Sequence of the target, large ribosomal subunit protein uL13 from the Parcubacteria group: MQRSLVVETHTFDASREPLGRLATKVAVLLMGKHRPSFQRHQKQPVRVVVTRSDAVMLTGRKEQQKMYRRHSGYVGHLKEFTADWMREHDSRVMIREAVSGMLPKNRLRKQLMKQLEIHKGDAK

Sequence of the starting 91-residue minibinder: DEDDDDEDEELDDIYRRFYRNFRRNVIEKVKKELKTLGLSPEIRRLKRRLLRLLELAEKNEENEEENFFILILIKHYLRKYKRELRRERQQ

In silico complex, binder last:
């Protein structure tokens, strides 16, 4: 019943929640902890697709406003580095790095990351 | 019902545990790599940027979502820093 030969596919829109929360959900699904057949050393037939990486939400809108009000000096530095990132980088790398950082540091991590698919726009 | 409360608490615990491990690994790695000396202006520029990001991460430890993004920036610039170090040493 819980064991499946069919790949379980999950799709997320990167614009709908902050990067850290998104990455946590993706990591949990990649590890297969939601499945009754979960074993720590065994990858599960799970595929995760993240769409609209170009619209990634770094923080929530209300949390961004709180951040500006509390840390004026550090907000300026963070904005500078964020702008540099957006000018020079592929948004898919950002999400990939976030998810990789949430996975356990073991040999399975590389295999789990192969089950993650990230698209800049809508997926077909 | 009571399962919903348990799931929310479990997800928050999972996120915090993953975040703490991620933070520790990033900060330890960048501090280790910044001990390596590099001479080129590009390496020095990247080191200054990494030091500023590291300072931000340590001052904002309690703001996990903001800090998470700072840690991602650190990983990115650390990768560039290591690439430039390898290039300098092979030259």

The site was largely helical. The binder's first helix lay along target Gly20, Arg21, Thr24 and Met102, and its second against Tyr74, His77 and Phe81. Its third covered a hydrophobic surface including Leu58, Leu78, Trp85 and Met94, bordered by Glu88 and Glu97.

All structures and binding effects described here were predicted by computation, not measured in a laboratory. Each candidate was compared with the parent sequence, the best design up to that point. Substitutions always refer to the binder.

## Candidate 1

p.Phe69Leu + p.Ile70Gln altered helix 3, where Phe69 packed against target Leu58, Leu78, Thr82 and Met94, and Ile70 grazed Leu78. The pair was predicted to diminish binding greatly. No reliable pose emerged, leaving the cause open, although a polar glutamine may have suited this hydrophobic surface poorly.

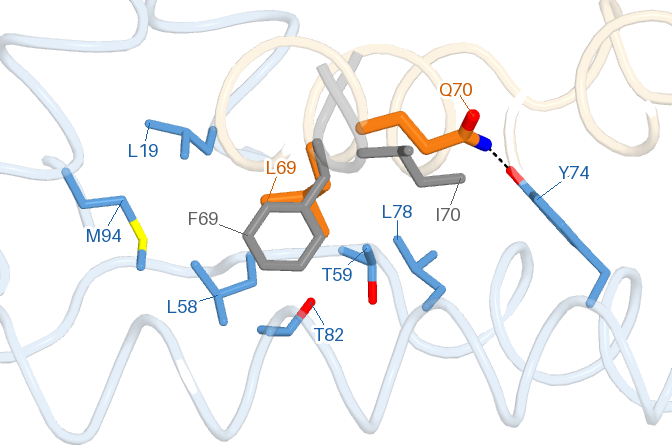
Close-up of p.Phe69Leu + p.Ile70Gln with target Leu58, Leu78 and Met94, showing old side chains in gray, new ones in orange and target residues in blue. In every panel, a dashed line is a polar contact in that particular model; some don't hold up in repeat predictions, and the text doesn't count them.

## Candidate 2

This candidate carried p.Tyr15Val + p.Phe18Leu + p.Glu65Arg + p.Phe69Leu. In helix 1, Tyr15 lay on target Gly20, Thr24 and Met102, and Phe18 on Met31 and Met102. Glu65 skirted target Pro18, Arg21 and Glu63, while Phe69 held the contacts described above. The calculation disfavored the combination. The pose was again uncertain, and although both candidates shared Leu69, neither isolated its effect.

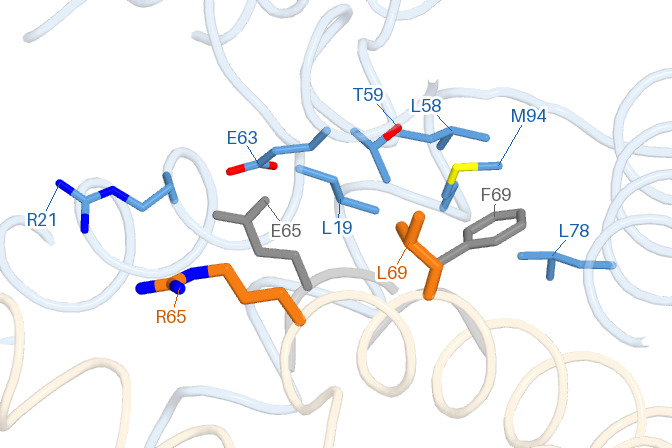
p.Phe69Leu + p.Glu65Arg, overlaid on the parent's pose, with target Arg21, Leu58, Glu63 and Leu78.

## Candidate 3

p.Leu11Tyr + p.Phe69Val replaced a helix 1 leucine that only brushed target Arg21 and Thr24, together with the ring lying among Leu58, Leu78, Thr82 and Met94. The candidate came out ahead in the prediction and became the parent sequence. Tyr11 packed against target Lys25, and Val69 kept Leu58. The longer reach at position 11 may have helped, or compact valine may have seated better than the ring.

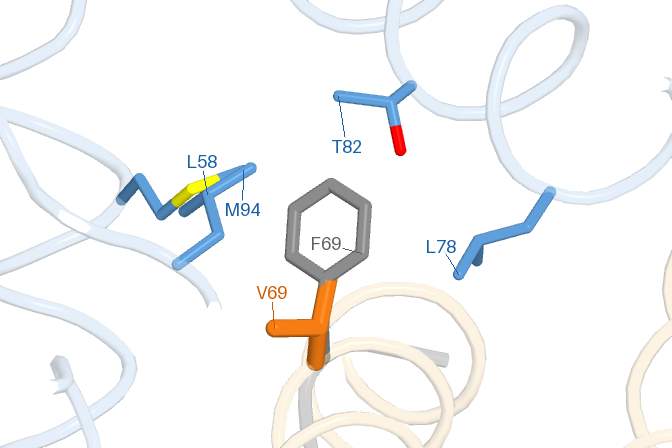
p.Phe69Val with target Leu58, Leu78, Thr82 and Met94.

## Candidate 4

In p.Phe22Leu + p.Glu65Gln + p.Ile70Met + p.Lys75Gly, the outgoing Phe22 rested on target Gly101 and Ile70 on Leu78. Glu65 formed a salt bridge with target Arg21 and a hydrogen bond to the Gly60 backbone, and Lys75 paired with Glu97. Binding was predicted to diminish. Met70 additionally reached target Tyr74, but Gln65 retained only packing, and Leu22 and Gly75 made no lasting contact. Losing both salt bridges plausibly contributed, as might placing glycine within a helix.

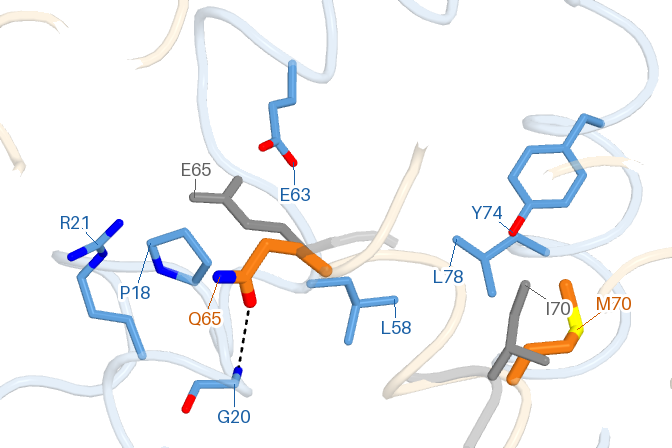
p.Glu65Gln + p.Ile70Met with target Pro18, Arg21, Tyr74 and Leu78.

## Candidate 5

p.Glu7Ala + p.Leu73Phe changed a helix 1 residue with no stable target contact and a helix 3 leucine touching target Trp85. The calculation favored the pair, and both were carried forward. Ala7 remained off the interface, whereas Phe73 spread across target Phe81, Thr82, Trp85 and Met94. Better filling of this aromatic patch was the likelier explanation, though Phe73 was not tested alone.

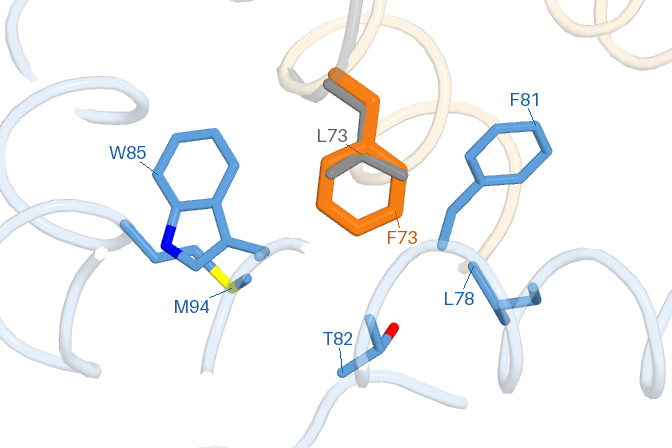
p.Leu73Phe with target Phe81, Thr82, Trp85 and Met94.

## Candidate 6

p.Phe22Leu, now on its own, removed the helix 1 ring resting on target Gly101. It came out behind in the prediction. Leu22 made no persistent contact, and binder Phe18 shifted from target Thr24 and Met31 toward Gly101. The larger ring may have supported the seating of this end of the helix.

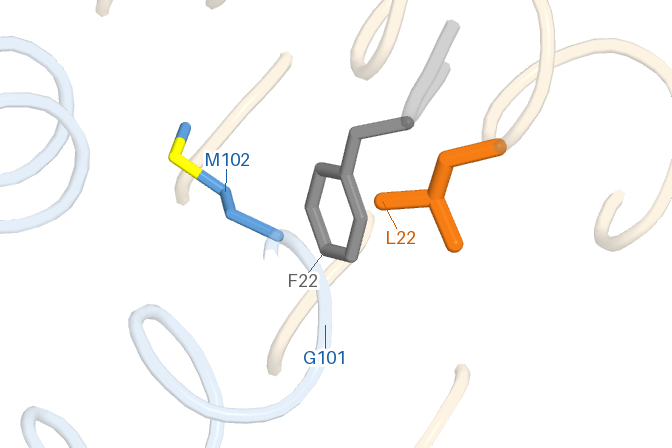
p.Phe22Leu with target Gly101 and Met102.

## Candidate 7

p.Tyr15Phe removed the hydroxyl from a ring packed against target Gly20, Arg21, Thr24 and Met102. This single substitution was predicted to boost binding and entered the parent sequence. Phe15 kept target Gly20 and Met102, while binder Asp8 gained a salt bridge with Arg21, although binder Phe18 and Phe22 lost some packing. The hydroxyl had formed no evident hydrogen bond to the target, so removing it probably spared the cost of burying a polar group.

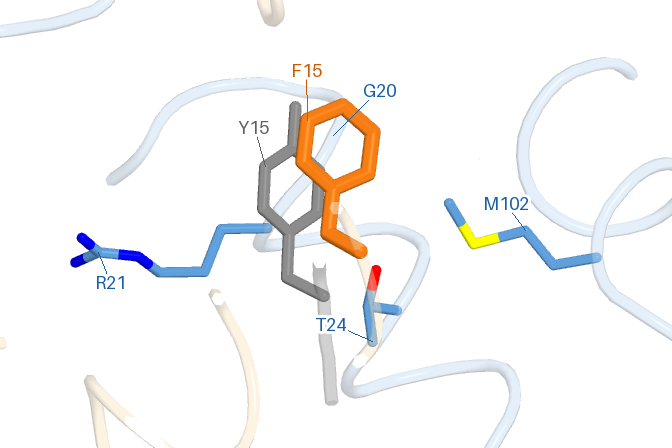
p.Tyr15Phe with target Gly20, Arg21, Thr24 and Met102.

## Candidate 8

p.Tyr11Gln + p.Phe18His affected two helix 1 rings, Tyr11 now lying on target Thr24, Lys25 and Val28, and Phe18 on Gly101 and Met102. The pair was disfavored by the calculation. Gln11 kept only target Lys25 and His18 only Met102, and binder Asp8 lost its bridge to Lys25. Reduced nonpolar coverage, particularly at position 11, was a plausible cause.

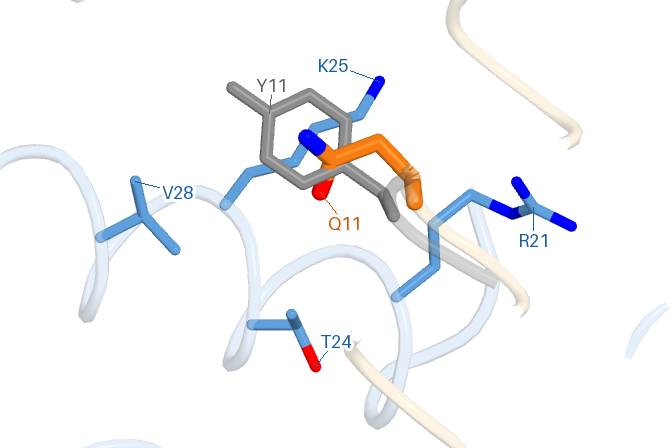
p.Tyr11Gln with target Arg21, Thr24, Lys25 and Val28.

## Candidate 9

p.Arg45Phe replaced a helix 2 arginine in marginal contact with target Glu88. Predicted binding was essentially unchanged, and the parent sequence was kept. Phe45 found no stable partner, suggesting that this position lay outside the working interface.

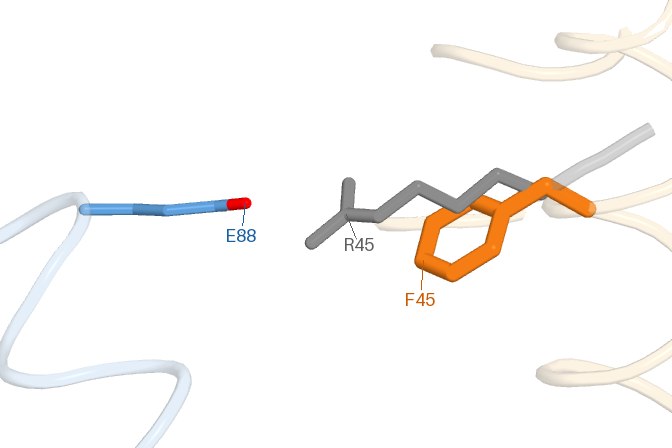
p.Arg45Phe with target Glu88.

## Candidate 10

p.Asp1Gln + p.Asp8Glu + p.Tyr11Gln + p.Phe18His added two substitutions to those of candidate 8. Asp1 had no regular target contact, whereas Asp8 bridged target Arg21 and Lys25. This set came out behind in the prediction. Glu8 bridged only target Arg21, and Gln11 touched Arg21 and Lys25 but not Thr24 or Val28. His18 gained a hydrogen bond to the target Met102 backbone, apparently too little to offset the losses.

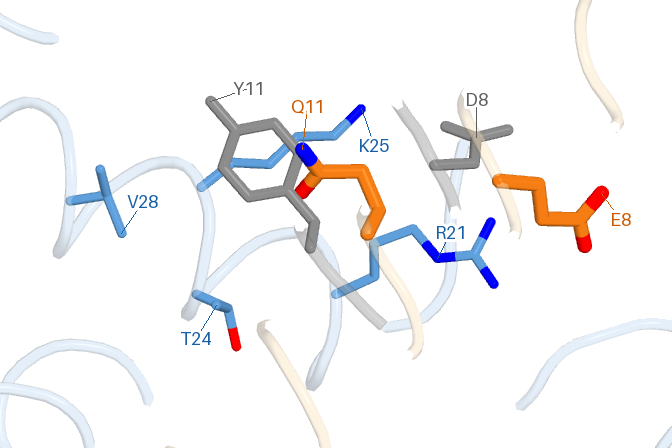
p.Tyr11Gln + p.Asp8Glu with target Arg21, Thr24, Lys25 and Val28.

## Candidate 11

p.Phe15Asn + p.Arg45Phe + p.Glu65Gln + p.Tyr77Arg spanned all three helices. Phe15 covered target Gly20 and Met102, and Glu65 hydrogen-bonded to the backbone of Gly20 and Arg21. Tyr77 hydrogen-bonded to target Glu88, which Arg45 grazed. The calculation strongly disfavored the candidate and yielded no dependable pose. Because Phe45 alone had been neutral, suspicion fell on the other three, notably the small, polar Asn15 at a hydrophobic contact.

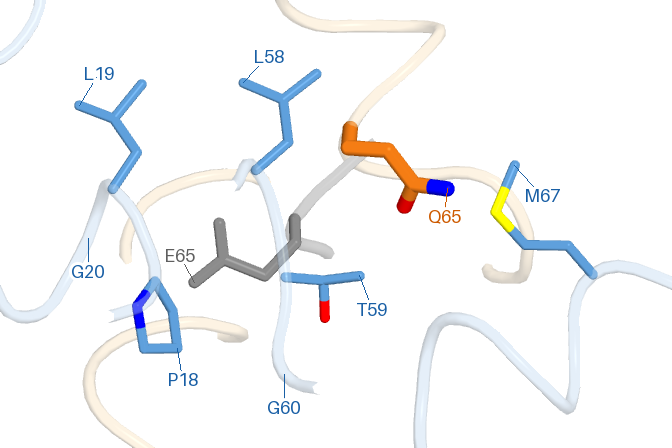
p.Glu65Gln with target Pro18, Leu19, Gly20 and Gly60.

## Candidate 12

p.Asp8Gln + p.Tyr11Glu moved a negative charge one turn along helix 1. Asp8 had paired with target Arg21 and Lys25, and Tyr11 had covered Thr24, Lys25 and Val28. The substitutions were predicted to diminish binding. Gln8 lost steady contact, while Glu11 formed a salt bridge with target Lys25. That bridge seemingly could not replace the original ion pairs and nonpolar packing.

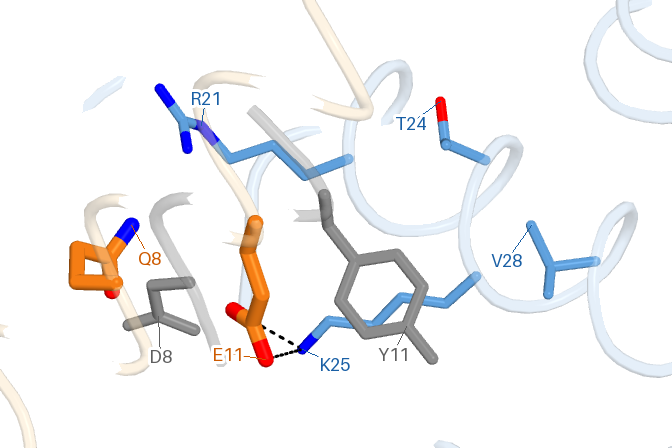
p.Tyr11Glu + p.Asp8Gln with target Arg21, Thr24, Lys25 and Val28.

## Candidate 13

p.Leu56Met + p.Ile72Ala altered a helix 2 leucine set against target Tyr74, His77 and Phe81, and a helix 3 isoleucine resting on Ala98. The candidate came out far behind in the prediction. Met56 exchanged target Phe81 for Leu78, and Ala72 left Ala98, merely brushing Glu97. Truncating Ile72 may have opened a cavity, although the flexible methionine could also have contributed.

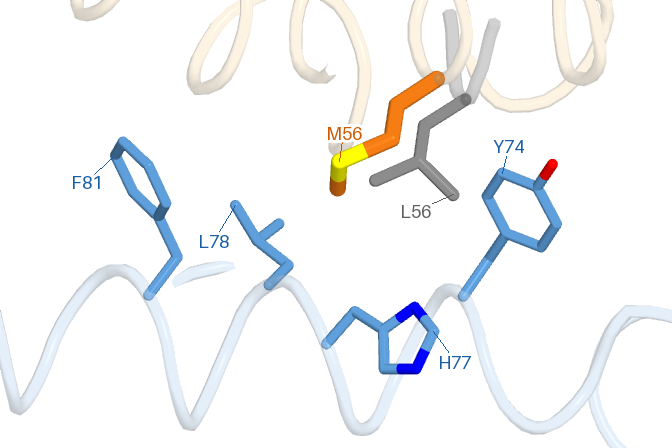
p.Leu56Met with target Tyr74, His77, Leu78 and Phe81.

## Candidate 14

The substitutions were p.Tyr11Ile + p.Phe18Arg + p.Arg52Lys + p.His76Gln. Tyr11 lay on target Thr24, Lys25 and Val28, and Phe18 on Gly101 and Met102. Arg52 bridged target Glu80 and touched Phe81, while His76 packed on Trp85 and hydrogen-bonded to His89. Together they were favored by the calculation and formed the new parent sequence.

Ile11 packed against target Arg21, Thr24 and Lys25, suggesting that nonpolar character mattered there more than a ring. Arg18 packed on target Met102 and hydrogen-bonded to its backbone, despite the like charge of nearby Lys33. Lys52 lay on target His77 and Phe81, and Gln76 kept Trp85 while hydrogen-bonding to Glu97. No single substitution could be credited.

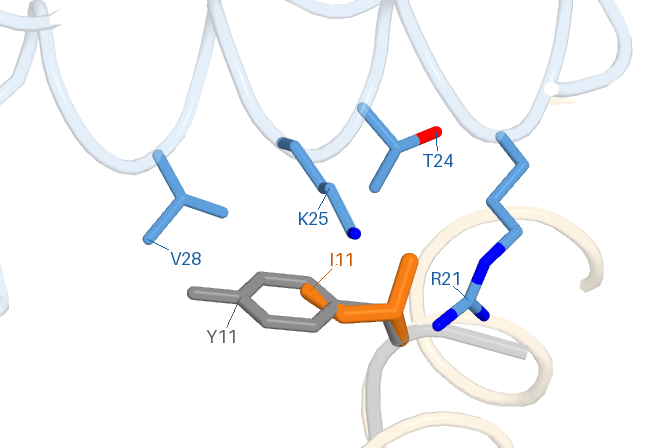
p.Tyr11Ile with target Arg21, Thr24, Lys25 and Val28.

## Candidate 15

p.Asn60Arg + p.Asn63Lys changed two asparagines in the loop before helix 3, both touching target Tyr74. A large loss of binding was predicted. The binder adopted a different pose in which neither new residue held a target contact. Long, positively charged side chains may have fitted poorly around the tyrosine or disturbed the loop.

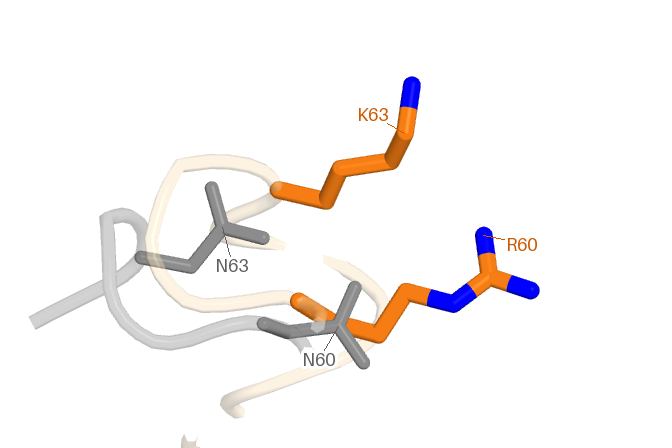
p.Asn63Lys + p.Asn60Arg, with the parent binder overlaid on the new pose and no target residue near enough to be drawn.

## Candidate 16

In p.Lys52Arg + p.Leu56Glu + p.Glu66Leu + p.Phe73Arg, the original Lys52 and Leu56 shared target His77 and Phe81, with Leu56 also reaching Tyr74. Glu66 touched target Thr59, Glu63, Tyr74 and Leu78 and hydrogen-bonded to the Gly60 backbone, while Phe73 filled the patch around Trp85. The calculation disfavored the set. Arg52 and Glu56 largely disengaged, and Leu66 lost the hydrogen bond. Arg73 bridged target Glu88 but gave up Thr82 and Met94. Placing charges at two hydrophobic contacts probably contributed.

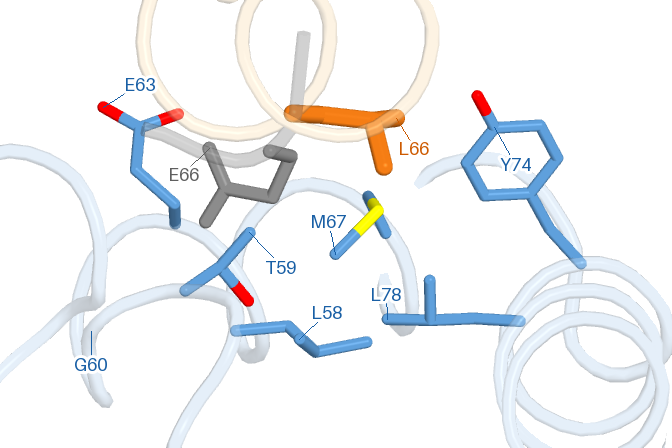
p.Glu66Leu with target Thr59, Gly60, Tyr74 and Leu78.

## Candidate 17

p.Asp12Tyr replaced a helix 1 aspartate that formed a salt bridge with target Arg21. In the prediction it came out behind. Tyr12 scarcely reached the arginine, and binder Asp8 lost its hold on it too. The two aspartates therefore appeared to secure target Arg21 jointly.

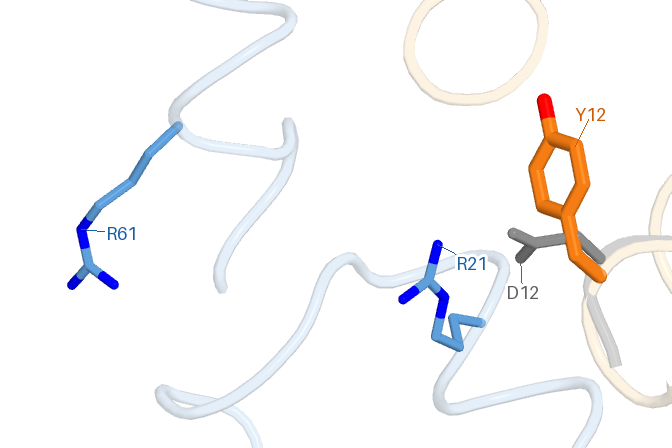
p.Asp12Tyr with target Arg21 and Arg61.

## Final design and requirements of the site

Candidate 14 was the best design overall, coming out far ahead of the starting sequence in the prediction, with a confidently modelled interface. It accumulated p.Glu7Ala + p.Leu11Ile + p.Tyr15Phe + p.Phe18Arg + p.Arg52Lys + p.Phe69Val + p.Leu73Phe + p.His76Gln.

Final sequence: DEDDDDADEEIDDIFRRRYRNFRRNVIEKVKKELKTLGLSPEIRRLKRRLLKLLELAEKNEENEEENFVILIFIKQYLRKYKRELRRERQQ

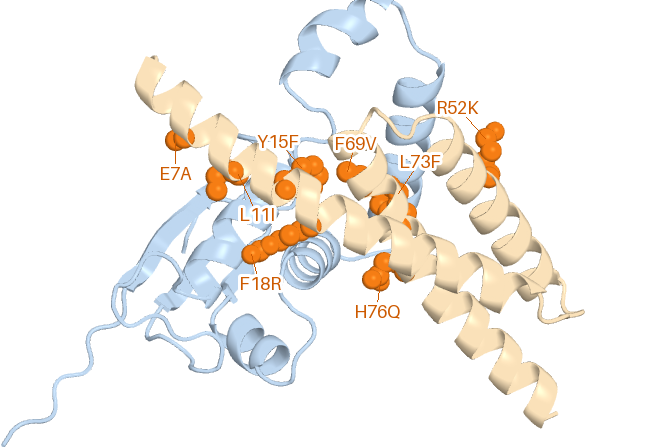
The whole final complex, with the target in pale blue, the binder in pale orange and side chains differing from the start as orange spheres.

On helix 1, the predictions favored aspartates at binder positions 8 and 12 facing target Arg21, a nonpolar residue at 11, and phenylalanine at 15 and 22, near target Met102 and Gly101. The preferences at 12, 15 and 22 rested on single substitutions, and the rest were inferred from combinations.

Across helices 2 and 3, the favored designs covered the hydrophobic surface with Leu56, Phe68, a compact Val69, Ile72 and an aromatic Phe73. Around it, binder Asn60 and Asn63 flanked target Tyr74, Glu65 and Glu66 bonded to the target backbone, and Lys75, Gln76 and Arg79 engaged target Glu97.

The calculations argued against removing the charge at binder position 12 or shrinking Phe22. With less certainty, they disfavored polar or charged residues at 11, 15, 56 and 73, leucine at 69, alanine at 72, and long basic residues at 60 and 63. New salt bridges did not rescue candidates that had given up hydrophobic packing.